Reshaping a nanobody against a bacterial sugar phosphate isomerase/epimerase

The starting design is a 120-residue nanobody with no reliably predicted position on its target, a bacterial sugar phosphate isomerase/epimerase. Every structure and binding verdict here comes from computation rather than experiment.

Target sequence: MEAASYINQFQSKIVCFYFDCGNIMEYGWPDHWIKILGTRIAKVHIKEYSRKIAEKQGRGAGYGVKLLEGDVNWPAVMKALDDIGYNNWTTIEQPGGDSAEGLKDLYNRLTKIHAS

Starting nanobody: QVQLQESGGGLVQAGGSLRLSCAASGSSSPFDYMGWYRQAPGKQRELVAHSSIGGETDYADSVKGRFTISRDNAKNTVYLQMNSLKPEDTAVYYCNALEITDPYYRTFYWGQGTQVTVSS

In silico complex, binder last:
């Protein structure tokens, strides 16, 4: 399929500075896109997305899930980032992450993502 | 800009001890979480220990009873005391920190790593 090459030609200019793992789920698979974009990725945003919920309730509803509760393949994403040599800081987002309890939950889920 | 600098790594014989330090610069307040991860050649990076700003700690099962994490919030520094070291503990050890940068985003920083080598 020529779609990956075509998308790389157009999407590399849009994504080259900031790669959002959740947002990219509307356009494909984040681990595949990380391999395509390579070192063009300057910054990474860790965010979950559920295609299942989005298909039933609309695209915006897909963002309403916690890390590890959606359809992002985090082991594949982390391996892809490691394979391209990404070693920069990341930003992280999850629903309910602004309370003390929510921040603890976010950190615990993030540690599982990095351990996978 | 936040920077994390690890120190204290080196070569040690099995059964020995090392103390790692990670000093953070570029932040005026303590981080919500600081922790230690490690990565051996050909393996994925794994959590070793973490500490919340409130003093709650957690450890990987493989290091419980041997390693102790501690923080000095005034110096913005996290420590890892590693006792009873084993060859399996050989890895690059990375400091990490979690910071609240605005109401919606958290920022996760990594240090450059420090090598720990445990010989038999």
């Amino acid at each position: 399929m020529e779609a990956a090459s075509y998308i790389n030609q157009f999407q590399s200019k849009i994504v080259c500075f900031y790669f959002d793992c959740g947002n990219i789920m509307e356009y494909g698979w984040p681990d595949h896109w990380i391999k395509i974009l390579g070192t063009r990725i300057a910054k990474v945003h860790i965010k979950e997305y559920s295609r299942k919920i989005a298909e039933k309730q609309g695209r915006g509803a897909g963002y309403g899930v916690k890390l590890l509760e959606g359809d992002v393949n985090w082991p594949a994403v982390m391996k892809a980032l490691d394979d391209i040599g990404y070693n920069n800081w990341t930003t992280i987002e999850q629903p309910g992450g602004d309370s003390a309890e929510g921040l603890k939950d976010l950190y615990n889920r993030l540690t599982k993502i990095h351990a996978s | 800009q936040v920077q994390l600098q690890e120190s204290g790594g080196g070569l040690v014989q099995a059964g020995g001890s090392l103390r790692l330090s990670c000093a953070a610069s570029g932040s005026s307040s303590p981080f919500d979480y600081m922790g230690w991860y490690r990565q051996a050649p050909g393996k994925q990076r794994e959590l070793v220990a973490h500490s919340s700003i409130g003093g709650e700690t957690d450890y990987a099962d493989s290091v419980k009873g041997r390693f102790t994490i501690s923080r000095d919030n005034a110096k913005n520094t996290v420590y890892l005391q590693m006792n009873s070291l084993k060859p399996e503990d050989t890895a690059v050890y990375y400091c990490n920190a979690l910071e609240i940068t605005d109401p919606y985003y958290r920022t996760f920083y990594w240090g450059q790593g420090t090598q720990v080598t445990v010989s038999s």

Numbering runs sequentially along each chain, without an antibody scheme, and residues belong to the nanobody unless marked as the target's. Each candidate is built from and compared with the incumbent, the best design so far.

Problem 1. Does changing tyrosine 105 to leucine, arginine 106 to glycine, threonine 107 to valine and phenylalanine 108 to alanine enhance predicted affinity?

Solution. No, predicted affinity is diminished. All four lie in CDR3, the third binding loop, but neither design docks reliably enough for contacts to explain the loss.

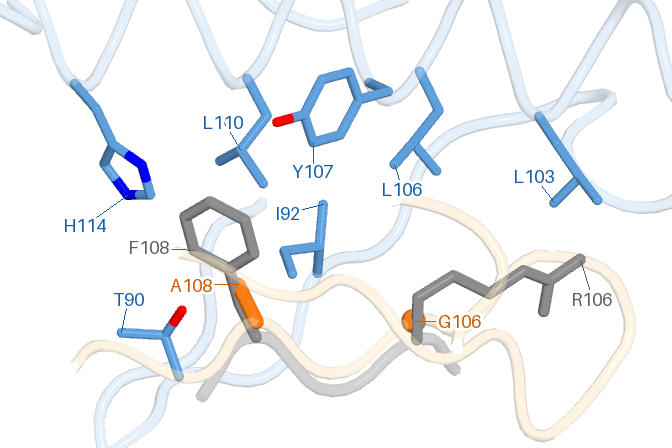
Phenylalanine 108 to alanine and arginine 106 to glycine near target Ile92 and Tyr107, with old side chains gray, new ones orange and target residues blue. Only one of the repeated predictions is pictured each time, with dashes for its possible hydrogen bonds; a bond that most other predictions lack is treated as absent in the text.

Problem 2. How do arginine 106 to phenylalanine and phenylalanine 108 to proline affect the bound state?

Solution. The modelled bound state is destabilised. Proline restricts the backbone and removes a hydrogen-bond donor, though without a settled pose the cause remains uncertain.

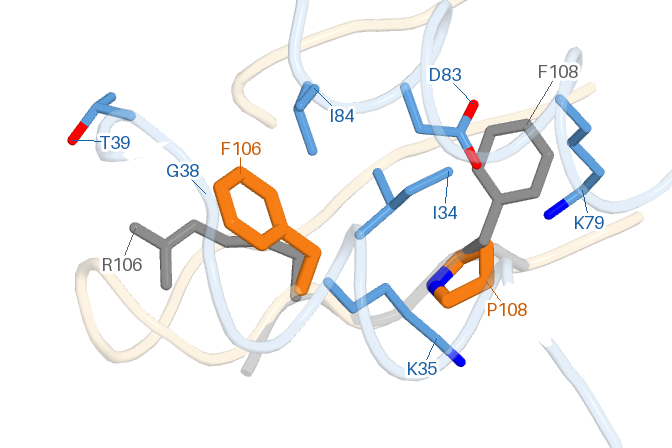
Arginine 106 to phenylalanine and phenylalanine 108 to proline near target Lys35 and Asp83, with the old binder laid onto the new pose.

Problem 3. How does threonine 107 to isoleucine alter recognition of the target?

Solution. Predicted recognition is essentially unchanged. A more hydrophobic side chain leaves the placement unresolved, and the starting design remains the incumbent.

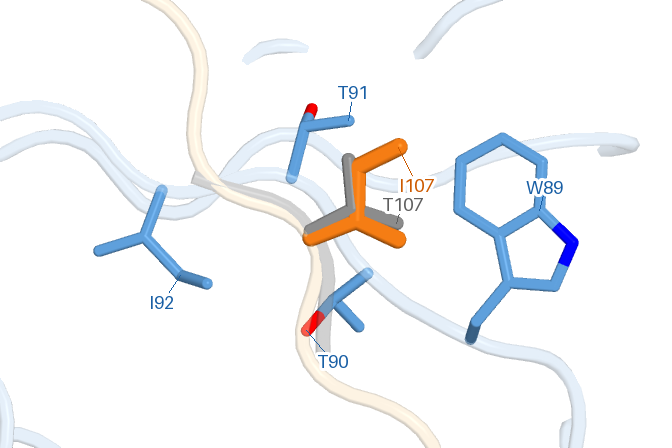
Threonine 107 to isoleucine near target Trp89 and Thr91.

Problem 4. Do tyrosine 33 to leucine, tyrosine 105 to methionine, threonine 107 to lysine and phenylalanine 108 to alanine bring stronger predicted binding?

Solution. No, predicted binding weakens. Aromatic rings disappear from CDR1 and CDR3, but there is no dependable pose to show which replacement matters.

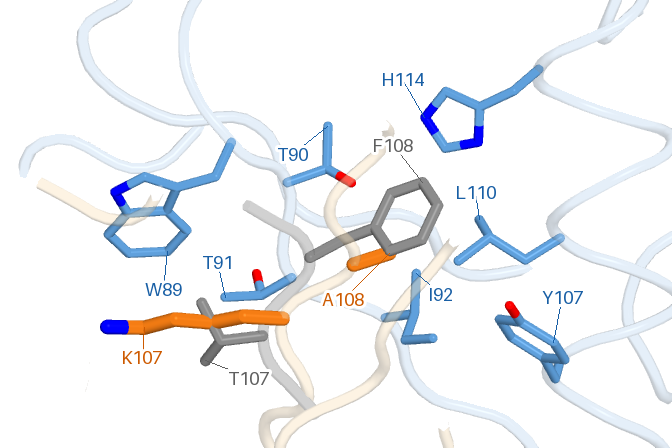
Phenylalanine 108 to alanine and threonine 107 to lysine near target Trp89 and Leu110.

Problem 5. Do proline 103 to glycine and tyrosine 105 to methionine reduce the nanobody's modelled hold?

Solution. No, the modelled hold becomes firmer, and this candidate becomes the incumbent. A defined pose appears, with CDR3 running alongside a target strand and Met105 resting against target Thr91. Gly103 makes no lasting contact, though its flexibility may help the loop settle. Neither replacement can be credited alone.

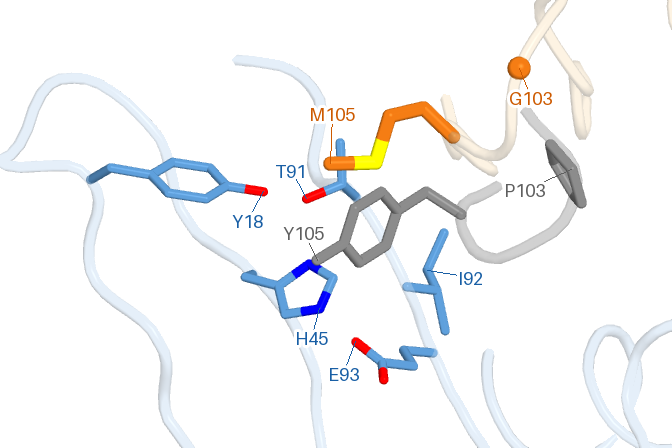
Tyrosine 105 to methionine and proline 103 to glycine near target His45, Thr91 and Glu93.

Problem 6. Is phenylalanine 108 to alanine predicted to outperform the incumbent?

Solution. No, it is predicted to underperform. Phe108 forms a backbone hydrogen bond with target Thr90 and nestles among target Ile92, Tyr107, Leu110, Thr111 and His114. Alanine probably leaves this space between strand and helix unfilled, and the pose becomes uncertain.

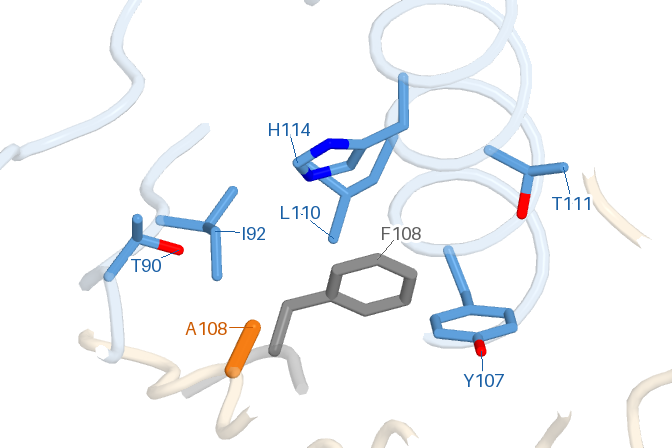
Phenylalanine 108 to alanine near target Ile92, Leu110 and His114.

Problem 7. Do isoleucine 100 to glycine and threonine 107 to isoleucine enhance predicted affinity?

Solution. No, predicted affinity is comparable, so the incumbent stays. Position 100 loses contact with target Leu103, while Ile107 meets target Trp89 as threonine does. New packing of Met105 against target His45 and Arg106 against target Leu103 may offset the loss.

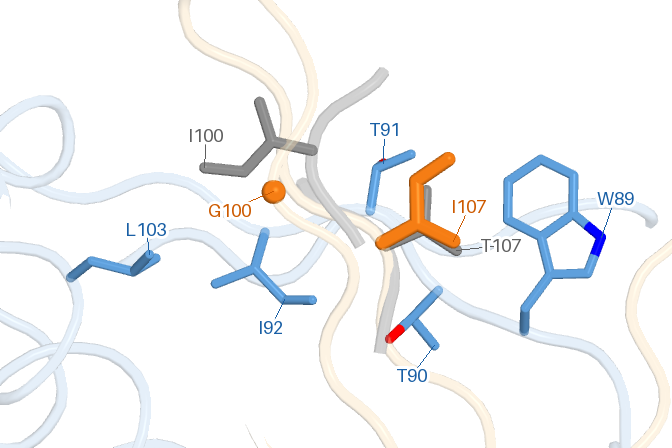
Threonine 107 to isoleucine and isoleucine 100 to glycine near target Trp89 and Leu103.

Problem 8. What do arginine 106 to proline and phenylalanine 108 to alanine do to the bound state?

Solution. The modelled bound state is greatly destabilised, with no clear pose. Arg106 pairs its backbone with target Ile92, hydrogen-bonds to the backbone of target Gly97 and forms a salt bridge with target Asp98. Proline lacks both the charge and the backbone donor, plausibly compounding the loss of the Phe108 ring.

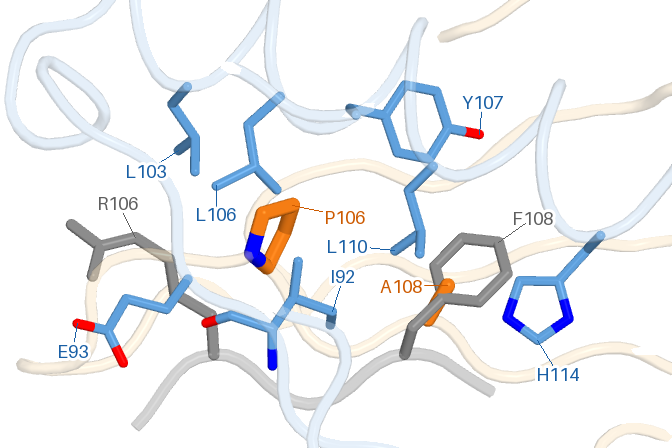
Arginine 106 to proline and phenylalanine 108 to alanine near target Ile92 and Leu110, with the variant laid onto the earlier pose.

Problem 9. How do arginine 106 to leucine and tyrosine 109 to phenylalanine alter recognition?

Solution. Predicted recognition worsens, and docking becomes unreliable. Leucine cannot keep the salt bridge to target Asp98, while Tyr109, which lies against target Trp89, loses its hydroxyl. Either replacement could be responsible.

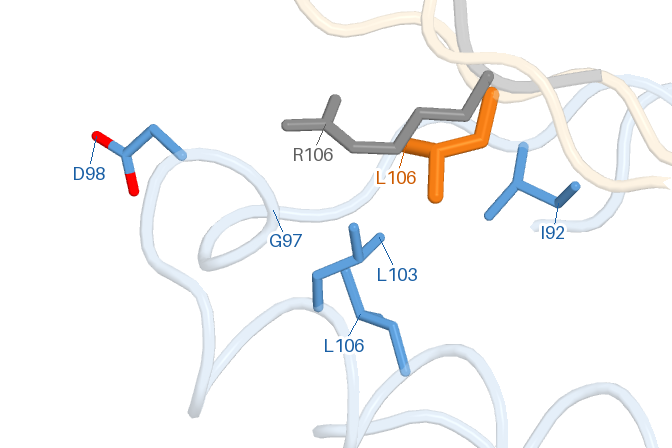
Arginine 106 to leucine near target Ile92, Gly97 and Asp98.

Problem 10. Does tyrosine 109 to glutamate bring stronger predicted binding?

Solution. No, predicted binding weakens, and the pose is no longer dependable. A charged carboxylate is probably a poor substitute for an aromatic ring against target Trp89.

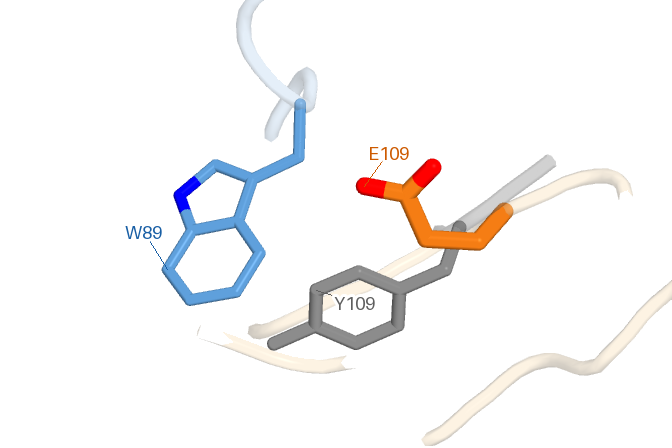
Tyrosine 109 to glutamate beside target Trp89.

Problem 11. Do glycine 35 to methionine and leucine 98 to isoleucine reduce the modelled hold?

Solution. Yes, the modelled hold is reduced. In the incumbent, Gly35 of CDR1 grazes target Tyr107, and Leu98 of CDR3 presses against target Leu103 and Tyr107. Added bulk or altered branching may disturb the fit to this helix, but the candidate's placement is too uncertain to tell.

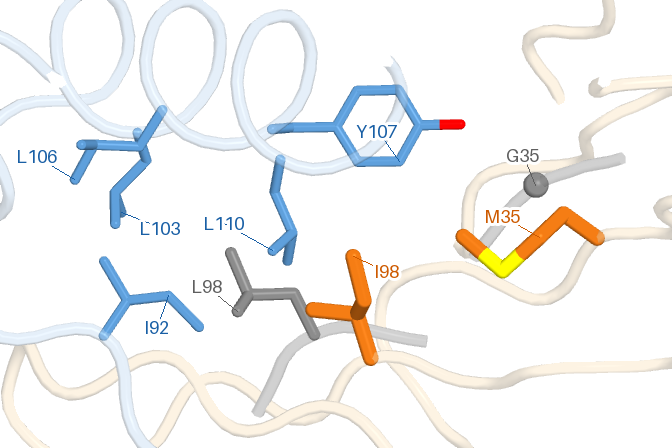
Leucine 98 to isoleucine and glycine 35 to methionine near target Leu103 and Tyr107.

Problem 12. Is a candidate combining leucine 98 to valine, arginine 106 to tyrosine, threonine 107 to histidine and tyrosine 109 to phenylalanine predicted to outperform the incumbent?

Solution. No, it is predicted to underperform by a wide margin and has no settled pose. Residues touching the target's helix, its Asp98 and its Trp89 all change together, so the cause cannot be separated out.

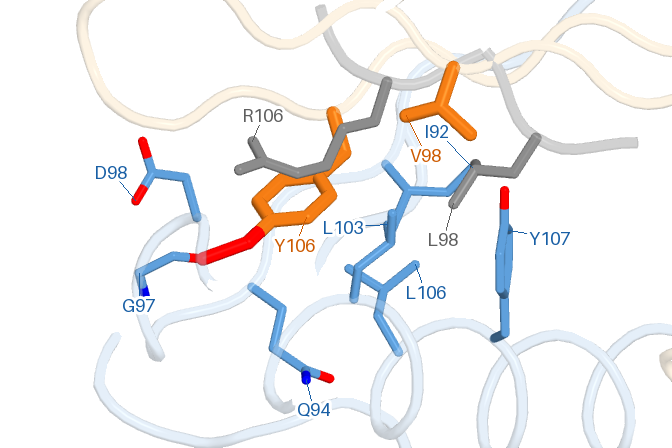
Arginine 106 to tyrosine and leucine 98 to valine near target Asp98, Leu103 and Tyr107.

Problem 13. Does glycine 35 to leucine enhance predicted affinity?

Solution. No, predicted affinity is sharply diminished. Glycine only brushes target Tyr107, and with leucine the pose becomes doubtful. This incumbent's arrangement may leave too little room for the larger residue.

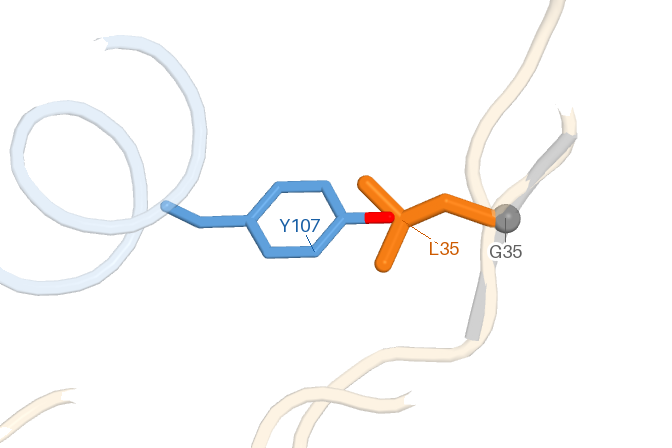
Glycine 35 to leucine beside target Tyr107, with the variant laid onto the earlier pose.

Problem 14. How do isoleucine 100 to glycine, threonine 101 to isoleucine, arginine 106 to alanine and threonine 107 to isoleucine affect the bound state?

Solution. The modelled bound state is stabilised, and all four replacements carry forward. Ala106 gives up arginine's bonds to target Gly97 and Asp98, but keeps the backbone pairing with target Ile92 and now packs against it. Gly100 only skims target Leu103, position 101 still has no steady partner, and Ile107 stays against target Trp89.

New backbone hydrogen bonds join Gly103 to target Gly97 and Tyr104 to target Gln94. Met105 shifts from target Thr91 to target His45, and Arg45 leaves target Ala115. The longer backbone pairing plausibly outweighs the lost salt bridge. Since the replacements at 100 and 107 are neutral together in Problem 7, Ala106, Ile101 or both probably make the difference.

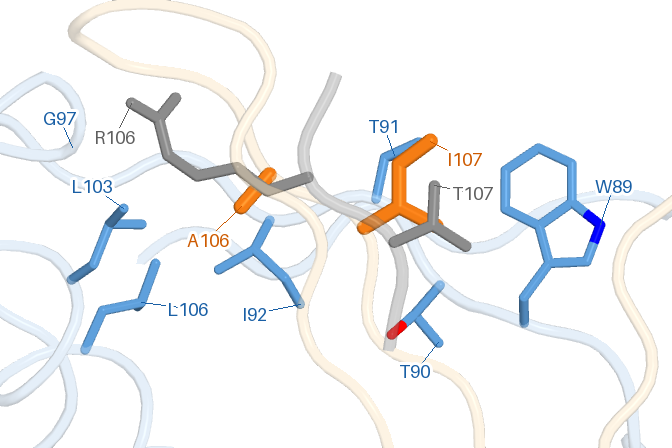
Arginine 106 to alanine and threonine 107 to isoleucine near target Trp89, Ile92 and Gly97.

Problem 15. How do leucine 98 to serine and aspartate 102 to arginine alter recognition?

Solution. Predicted recognition worsens greatly, leaving no reliable pose. The incumbent's Leu98 sits against target Leu106 and Tyr107, a hydrophobic patch that small, polar serine probably covers poorly. Asp102 only grazes target Gly97 and Asp98, but its charge reversal may also contribute.

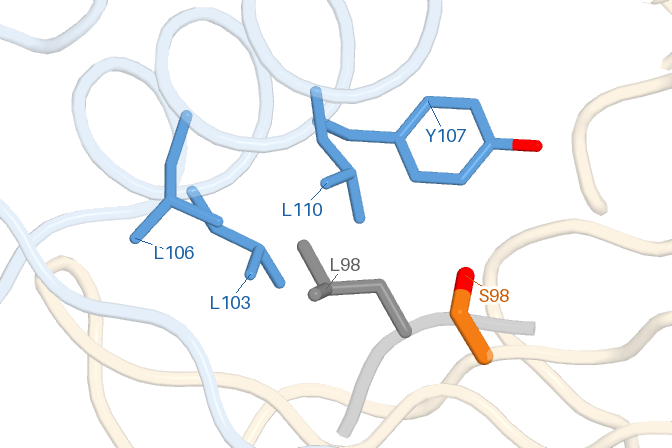
Leucine 98 to serine near target Leu106 and Tyr107.

Problem 16. Does glycine 35 to leucine bring stronger predicted binding to the present incumbent?

Solution. Yes, stronger binding is predicted, and Leu35 is kept. It packs against target Tyr107, which glycine scarcely reaches. His50 replaces Asn96 as that tyrosine's hydrogen-bond partner, Arg45 bonds to the backbone of target His114, and Ala106 meets target Leu106. Tyr33 loses contact with target Leu103 and Lys104.

The same replacement fares badly in Problem 13. Only the four CDR3 replacements distinguish the two backgrounds, so they presumably shift the fit enough to accommodate leucine.

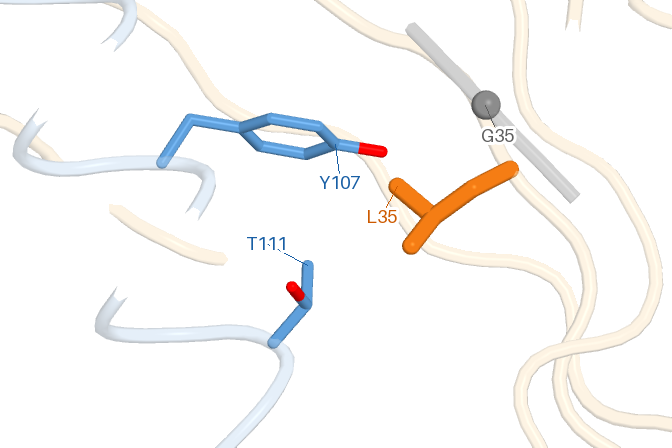
Glycine 35 to leucine near target Tyr107 and Thr111.

Problem 17. Does aspartate 102 to serine reduce the modelled hold?

Solution. No, the modelled hold becomes firmer, and Ser102 is kept. Both residues lightly touch target Asp98, so removing the negative charge may relieve repulsion. Serine also brushes target Leu103, Gly103 gains a backbone hydrogen bond to that leucine, and Tyr104 settles against target Asp98. In exchange, Leu98, Tyr104 and Ala106 lose packing with target Leu103, Glu93 and Leu106, respectively.

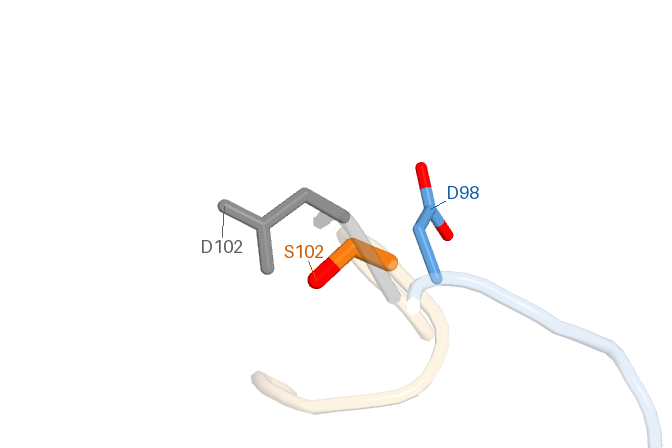
Aspartate 102 to serine beside target Asp98.

This last candidate is the best overall, carrying Leu35, Gly100, Ile101, Ser102, Gly103, Met105, Ala106 and Ile107. It is predicted to bind far better than the start, with moderate confidence in its interface.

Final nanobody: QVQLQESGGGLVQAGGSLRLSCAASGSSSPFDYMLWYRQAPGKQRELVAHSSIGGETDYADSVKGRFTISRDNAKNTVYLQMNSLKPEDTAVYYCNALEGISGYMAIFYWGQGTQVTVSS

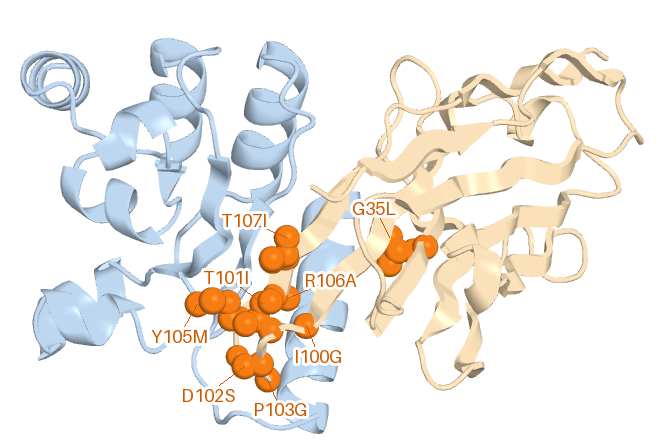
The whole final complex, with the target pale blue, the nanobody pale orange and side chains that differ from the start as orange spheres.

The predictions favor a CDR3 that pairs along the target's strand and adjoining loop, with the backbones of Tyr104, Ala106 and Phe108 bonded to target Gln94, Ile92 and Thr90. Small, uncharged residues at 100, 102, 103 and 106 suit this arrangement, though only Ser102 is tested alone. Larger side chains supply the packing: Phe108 against target Leu110 and His114, Ile107 and Tyr109 against target Trp89, and Tyr33, Leu35, His50 and Leu98 around target Tyr107. Framework Tyr37, Leu47 and Trp110 cover more of the helix, while Arg45 and Glu56 form salt bridges with target Asp82 and Lys104.

The predictions disfavor removing the ring at 108 and placing an acidic residue at 102 or 109. Replacing Leu98 or putting proline at 106 also looks risky, although that evidence comes from combined replacements. Leucine at 35 is favored only alongside the remodelled CDR3.